Reshaping a Nanobody Interface on a ParE-like Toxin Domain Protein

Target, a viral ParE-like toxin domain-containing protein (the sequence may be one domain of it): MKKQVQLINGNFMRLHYKPQKKIIEKATKVANDFVSGTVRPRKLSNGLFQVLDISRTERIVIDKEKQIHLMSHEKYNDFVNQR
Starting nanobody, numbered, like the target, sequentially along the chain: QVQLQESGGGSVQPGGSLTLSCAASGYTFNNRIMGWFRQAPGKENEGVAAILIAFDLTTYADSVKGRFTISRDNAKDTVYLRMNSLKPEDTAIYYCASGFSLSLRRSDFRYWGQGTQVTVSS

Folding the sequences together gives this model.
């Protein structure tokens, strides 16, 4: 079963790995700020994804269906290289 | 529509043990961040422990680390606080809460139970 965490306003963030405590705390805050409209993600050059940086290696990815994903460096590279 | 109901409070002697329970309802338990907070007479509400259910990731206040354990039973939609080596300063009303960040800050928690009294005295 896919793991996820509840965000505000009926949204969810899918968790693609087990994050460190500091990372999940920051990621849930940033994801909730995104859901509330107070932060704006950057767009990747392929046009398929938007990204919010959590650390040097961990990212929140918003896909074209507007699903919210927390990814490690490895998972991020694998995910964004899909076509 | 989230409802939280604590139970298991009571009186114990110093050095004793007690386990609190918090039954949760209203939506999917596995997606929750749950916490325990307490308020002693004349003191501010403080976070005690919190858990991200999906990964069993826990955090604790320094004052209870090594003595208290937060855990969950997904089959019963219930979170527990096992309290060992209880001290008089642990006397407080304990509250179960659910929120949107894995932290011990009260402002990160939106839904609250009604509280259960824990009294540690000889």
């Amino acid at each position: 079963m896919k793991k996820q965490v509840q965000l505000i306003n009926g949204n969810f963030m899918r968790l693609h790995y087990k994050p460190q405590k500091k990372i999940i705390e920051k990621a849930t805050k940033v994801a909730n700020d995104f859901v509330s409209g107070t932060v704006r993600p950057r767009k990747l050059s392929n046009g398929l994804f938007q990204v919010l940086d959590i650390s040097r290696t961990e990212r929140i990815v918003i896909d074209k269906e507007k699903q919210i994903h927390l990814m490690s460096h490895e998972k991020y590279n694998d995910f964004v290289n899909q076509r | 529509q989230v409802q939280l109901q604590e139970s298991g409070g009571g009186s114990v002697q110093p050095g004793g043990s007690l386990t609190l329970s918090c039954a949760a309802s209203g939506y999917t338990f596995n997606n929750r961040i749950m916490g325990w907070f307490r308020q002693a007479p004349g003191k501010e509400n403080e976070g005690v422990a919190a858990i991200l259910i999906a990964f069993d990731l826990t955090t604790y206040a320094d004052s209870v680390k090594g003595r208290f354990t937060i855990s969950r039973d997904n089959a019963k939609d219930t979170v527990y606080l096992r309290m060992n080596s209880l001290k008089p300063e642990d006397t407080a009303i304990y509250y179960c809460a659910s929120g949107f960040s894995l932290s011990l800050r009260r402002s990160d928690f939106r839904y609250w139970g009604q509280g259960t009294q824990v009294t540690v005295s000889s």

Every structure and outcome below is computed by a structure prediction model; none has been tested by experiment.

1. L102T is a change in the binder's CDR3 loop, tested on the starting design, which serves as the first parent. It is predicted to impair binding, so the parent stands. In the parent, L102 rests against the target's helix residue I24. T102 has only slight contact with target residues K21, I24 and E25, and the salt bridge between the binder's R105 and the target's E25 disappears. Threonine is smaller and more polar than leucine, which probably suits a nonpolar neighbor like I24 less well.

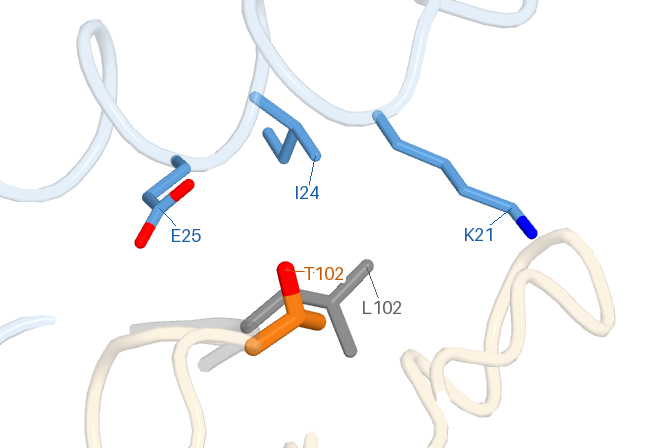
Close-up of L102T, with the binder's old side chain in gray, the new one in orange, and target residues K21, I24 and E25 in blue. The close-ups each come from a single predicted structure, whose polar contacts are dashed; the description keeps to bonds found in a majority of the models.

2. I33F/F100S pairs a CDR1 change with a CDR3 change. The predicted effect is strongly negative, and the parent is kept. In the parent, I33 sits against the target's V5, while F100 covers Q6, L7 and I8 on the same target strand and its backbone hydrogen-bonds to N32. In the mutant, neither new residue is placed with confidence. Serine is too small and polar to replace a large aromatic ring, which may explain part of the loss, but the pair cannot show how much each change contributes.

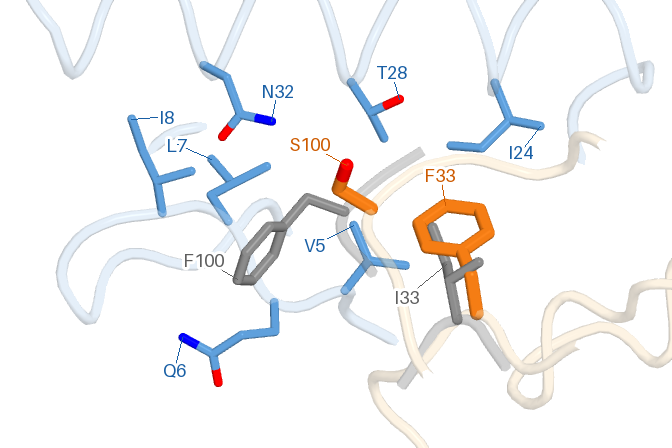
Close-up of I33F and F100S, with target residues V5, Q6, L7, I8, I24, T28 and N32.

3. A54V enlarges a small side chain in the binder's CDR2. It is predicted to improve binding, and the mutant becomes the new parent. A54 touches the target's K3 and also hydrogen-bonds to it through its backbone. V54 keeps the contact with K3, but the hydrogen bond is no longer seen. The gain may come from valine's larger nonpolar surface, which could lie along the carbon chain of the lysine, though the listed contacts alone do not account for it.

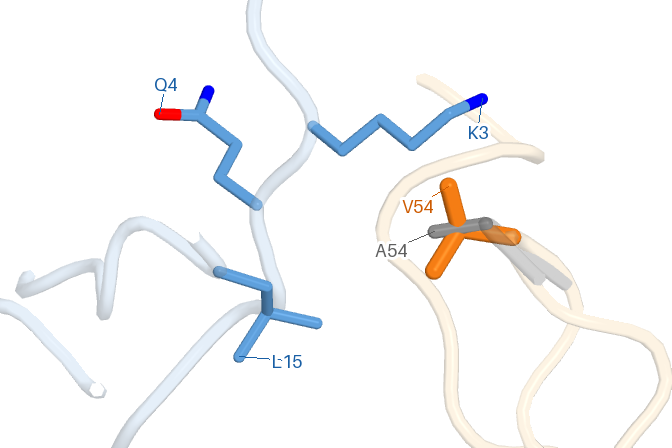
Close-up of A54V, with target residues K3, Q4 and L15.

4. F55N/L57F alters two CDR2 positions at once. Predicted affinity decreases sharply, and the V54 parent remains. There, F55 reaches across the target's K3, L15, Y17, K18 and P19, and L57 lies against K18 and P19. The model gives neither N55 nor F57 a reliable position. Asparagine offers a small polar group where a broad aromatic ring had been, a likely source of trouble, but the effect of F57 by itself remains unknown.

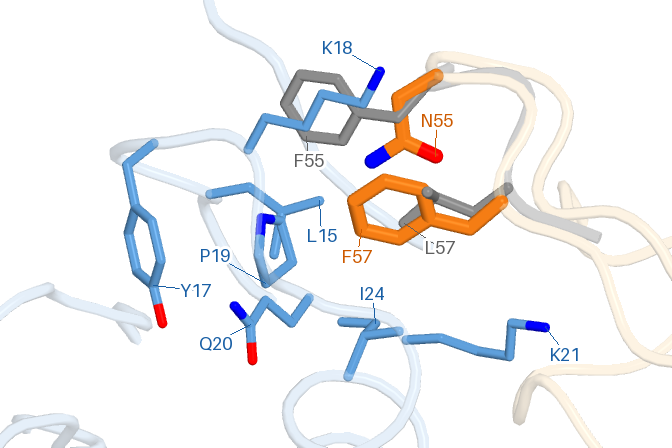
F55N and L57F laid onto the earlier design's pose, with target residues L15, Y17, K18, P19, Q20, K21 and I24.

5. F100R puts a positive charge at the CDR3 position that faces the target's Q6, L7 and I8. The mutant is predicted to bind far worse, and the parent does not change. The parent's F100 covers those three residues and hydrogen-bonds to the target's N32 through its backbone; R100 has no dependable placement. A charged side chain is probably costly to bury beside nonpolar L7 and I8.

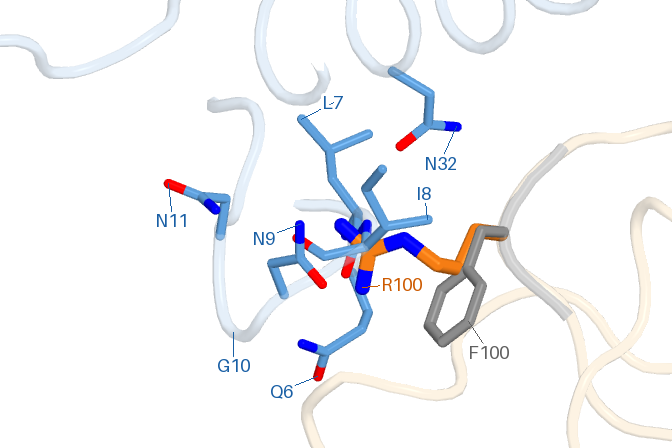
F100R laid onto the earlier design's pose, with target residues Q6, L7, I8, N9, G10, N11 and N32.

6. N31P/L52N combines a CDR1 change with a CDR2 change. Again the predicted effect is strongly negative, and the parent holds. N31 contacts the target's Q4 and F12 and shares a backbone-to-backbone hydrogen bond with Q6, while L52 sits against V5 and I24. Neither replacement settles into a trustworthy position. Proline restricts the backbone and asparagine brings polarity to a nonpolar contact, so either could be responsible; the pair does not separate them.

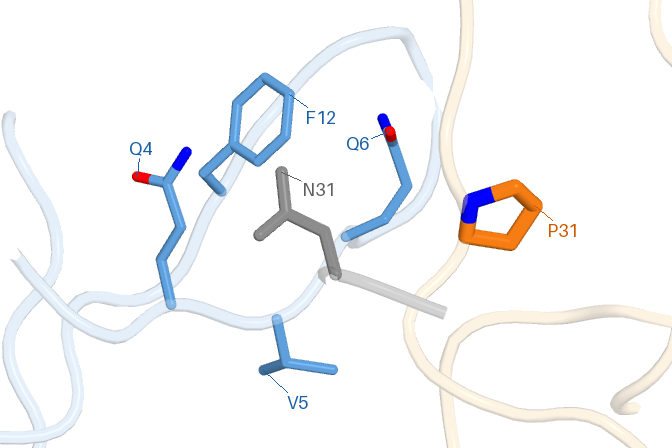
N31P laid onto the earlier design's pose, with target residues Q4, V5, Q6 and F12.

7. T58S is a conservative change in CDR2, trimming one methyl group. Predicted affinity is essentially unchanged, and the parent is retained. T58 hydrogen-bonds to the target's K21 through its backbone. S58 makes only faint contact with K21, while the neighboring binder residue T59 gains a hydrogen bond to the target's E25. That new bond may offset the weakened contact.

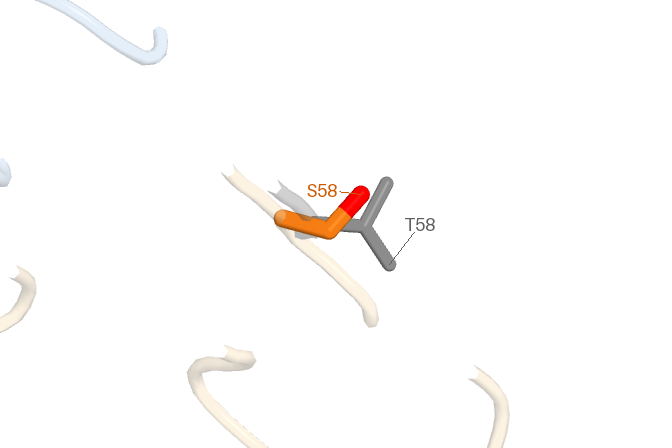
Close-up of T58S, with no target residue near enough to be drawn.

8. F100G removes the whole side chain at this CDR3 position. Binding is predicted to suffer badly, and the parent carries on. The backbone hydrogen bond to the target's N32 survives in G100, but the contacts that F100 makes with Q6, L7 and I8 are gone. This suggests that the backbone bond cannot make up for the missing aromatic side chain.

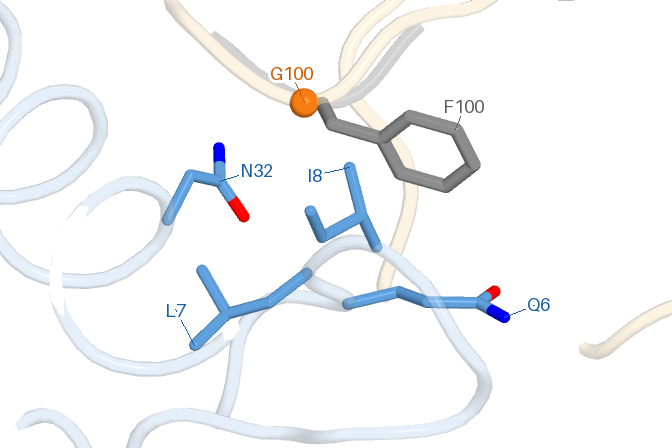
Close-up of F100G, with target residues Q6, L7, I8 and N32.

9. L57R places a positive charge in CDR2, where the parent's L57 lies against the target's K18 and P19. The change is predicted to impair binding severely, and the parent is unaltered. R57 is not confidently positioned. Since K18 is itself positively charged, repulsion between like charges is a plausible reason, along with the loss of a nonpolar side chain beside P19.

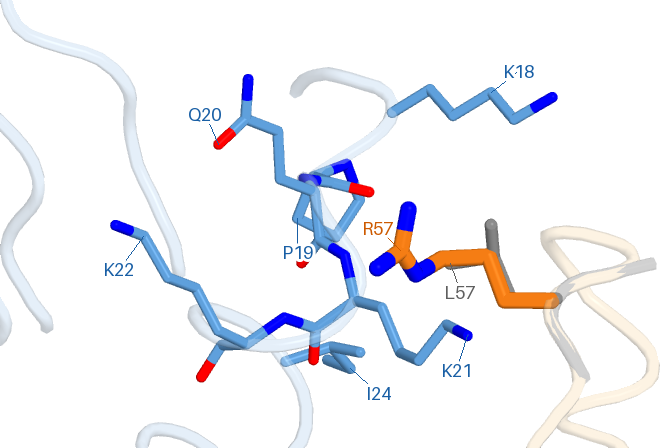
L57R laid onto the earlier design's pose, with target residues K18, P19, Q20, K21, K22 and I24.

10. L57P keeps the same CDR2 position nonpolar but makes it rigid. Predicted affinity drops by a large margin, so the parent persists. The contacts of L57 with the target's K18 and P19 give way to one between P57 and I24, and the binder's N31 gains contact with V5. These new contacts evidently do not compensate in the prediction; proline's stiff ring may hold this part of the loop in a less suitable shape.

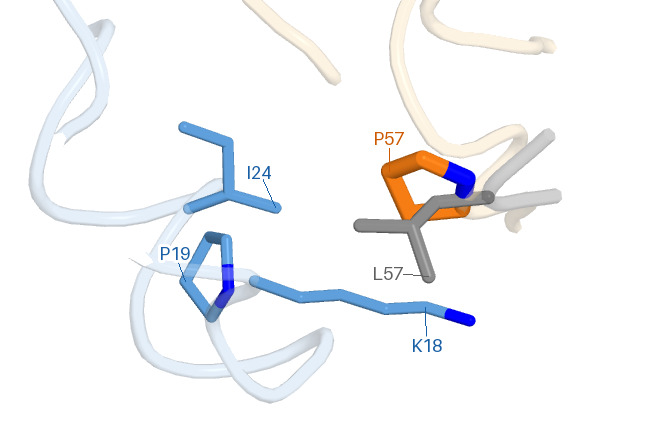
Close-up of L57P, with target residues K18, P19 and I24.

11. S101I swaps a small polar side chain in CDR3 for a larger nonpolar one. The mutant is predicted to improve binding and takes over as the parent, now carrying V54 and I101. In the previous parent, S101 hydrogen-bonds to the target's N32. I101 gives that up and rests on T28 and K29 instead, while the binder's L57 picks up contacts with K21 and I24. The added nonpolar surface probably outweighs the lost hydrogen bond.

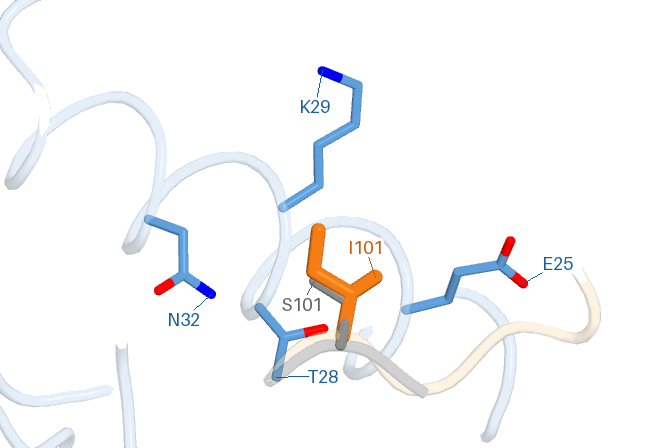
Close-up of S101I, with target residues E25, T28, K29 and N32.

12. F55I exchanges an aromatic side chain in CDR2 for a branched aliphatic one. The predicted effect is strongly negative, and the I101 parent stays. F55 spans the target's K3, L15, Y17, K18 and P19, whereas I55 has no well-defined pose. Both side chains are nonpolar, so greasiness alone seems insufficient; isoleucine lacks the broad, flat ring that may be needed to cover this patch.

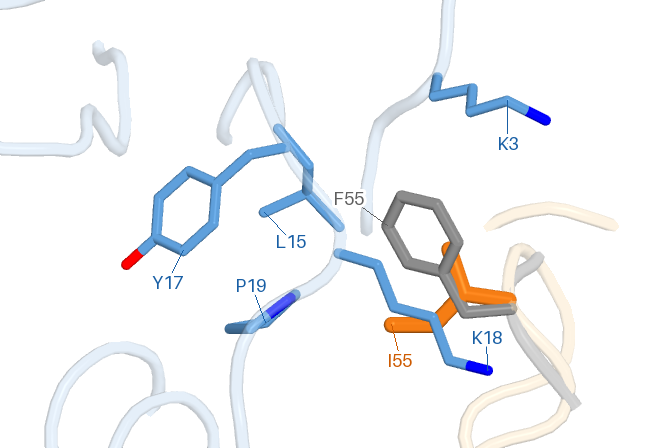
F55I laid onto the earlier design's pose, with target residues K3, L15, Y17, K18 and P19.

13. Y27L/L102M joins a CDR1 change to one in CDR3. Together they are predicted to improve binding, and the mutant becomes the parent. Y27 touches the target's Q6, but L27 has no lasting target contact; the binder's R32 now hydrogen-bonds to Q6. M102 keeps the backbone hydrogen bond to T28 and adds contacts with I24 and E25. On the debit side, I101 loses T28 and R105 loses its salt bridge with E25. Methionine's long, flexible side chain may help it reach the helix, but the two changes are not separated.

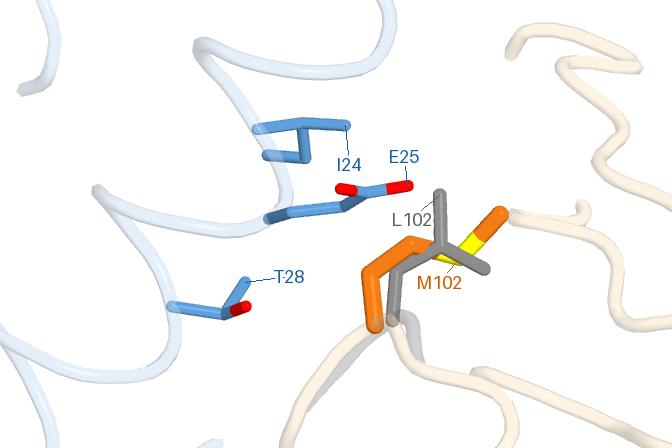
Close-up of L102M, with target residues I24, E25 and T28.

14. F100L is the mildest replacement at this position, one nonpolar side chain for another. Even so, predicted affinity falls steeply, and the parent is kept. L100 touches the same target residues as F100, namely Q6, L7 and I8, and retains the backbone hydrogen bond to N32. The listed contacts therefore do not explain the result; the loss of the aromatic ring is a reasonable suspect.

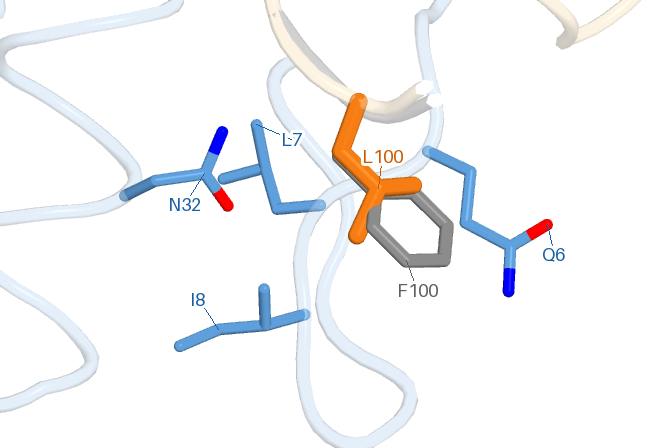
Close-up of F100L, with target residues Q6, L7, I8 and N32.

15. L52Y introduces a bulky aromatic side chain in CDR2, where L52 sits against the target's V5 and I24. It is predicted to impair binding greatly, and the parent remains in place. The model cannot place Y52 with confidence. Tyrosine is larger than leucine and carries a polar hydroxyl, so it probably fits poorly in this nonpolar spot.

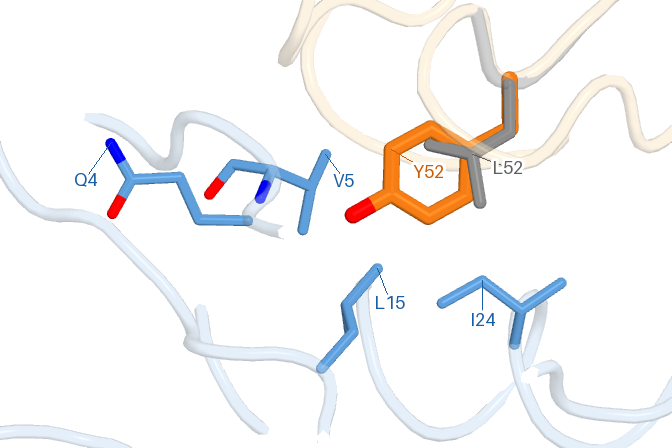
L52Y laid onto the earlier design's pose, with target residues Q4, V5, L15 and I24.

16. I33L/L52W changes CDR1 and CDR2 together. The predicted effect is strongly negative, and the parent is not replaced. I33 contacts the target's V5, and L52 contacts V5 and I24; the positions of L33 and W52 are both uncertain. Tryptophan's size is a likely problem, but the contribution of I33L cannot be judged from this pair.

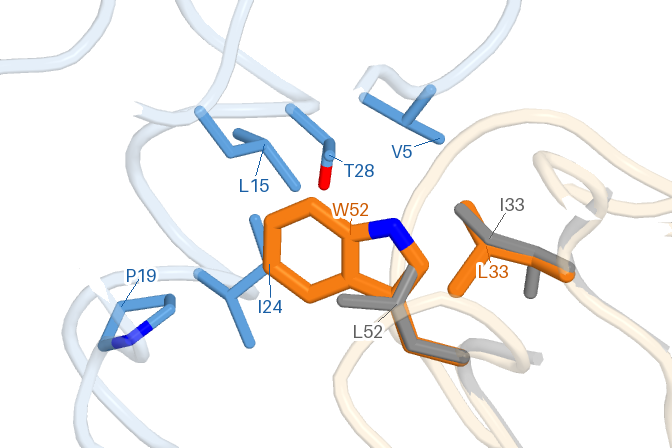
I33L and L52W laid onto the earlier design's pose, with target residues V5, L15, P19, I24 and T28.

The best design overall is the parent from paragraph 13, which carries Y27L, A54V, S101I and L102M and is predicted to bind far better than the starting nanobody.

Final design: QVQLQESGGGSVQPGGSLTLSCAASGLTFNNRIMGWFRQAPGKENEGVAAILIVFDLTTYADSVKGRFTISRDNAKDTVYLRMNSLKPEDTAIYYCASGFIMSLRRSDFRYWGQGTQVTVSS

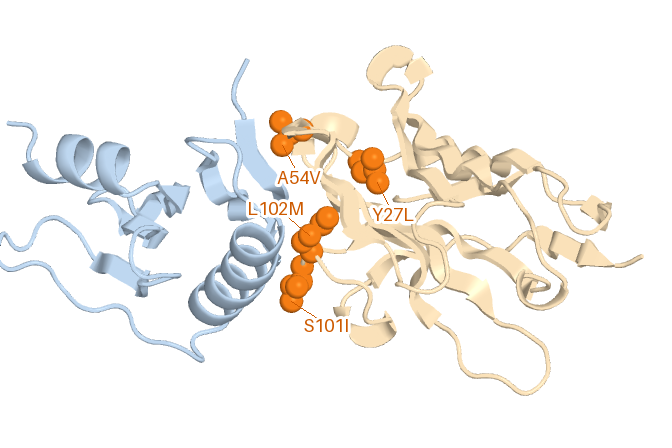
The whole final complex, with the target in pale blue, the binder in pale orange, and the side chains that differ from the start as orange spheres.

What this target wants from a binder, as far as the predictions go, is a mostly nonpolar surface with aromatic rings at two places. They favor phenylalanine at binder position 100, against the target's Q6, L7 and I8: arginine, glycine and leucine each fail there alone. They also favor phenylalanine at 55, across K3, L15, Y17, K18 and P19, where even isoleucine is a poor substitute.

Leucine is favored at 52, beside V5 and I24; tyrosine alone is strongly unfavorable, and asparagine and tryptophan fail in pairs. Leucine is also the best choice seen at 57, near P19, K21 and I24, where arginine and proline both do badly. A positive charge is best avoided there, close to the target's lysines.

Modest nonpolar growth pays at 54, with valine over alanine, and at 101, with isoleucine over serine. At 102, threonine is worse than leucine, while methionine is promising but tested only alongside Y27L. Position 58 tolerates serine. N31 and I33 are worth keeping, though their changes were never tested alone. The salt bridge from R105 to the target's E25 looks dispensable, since the best design lacks it.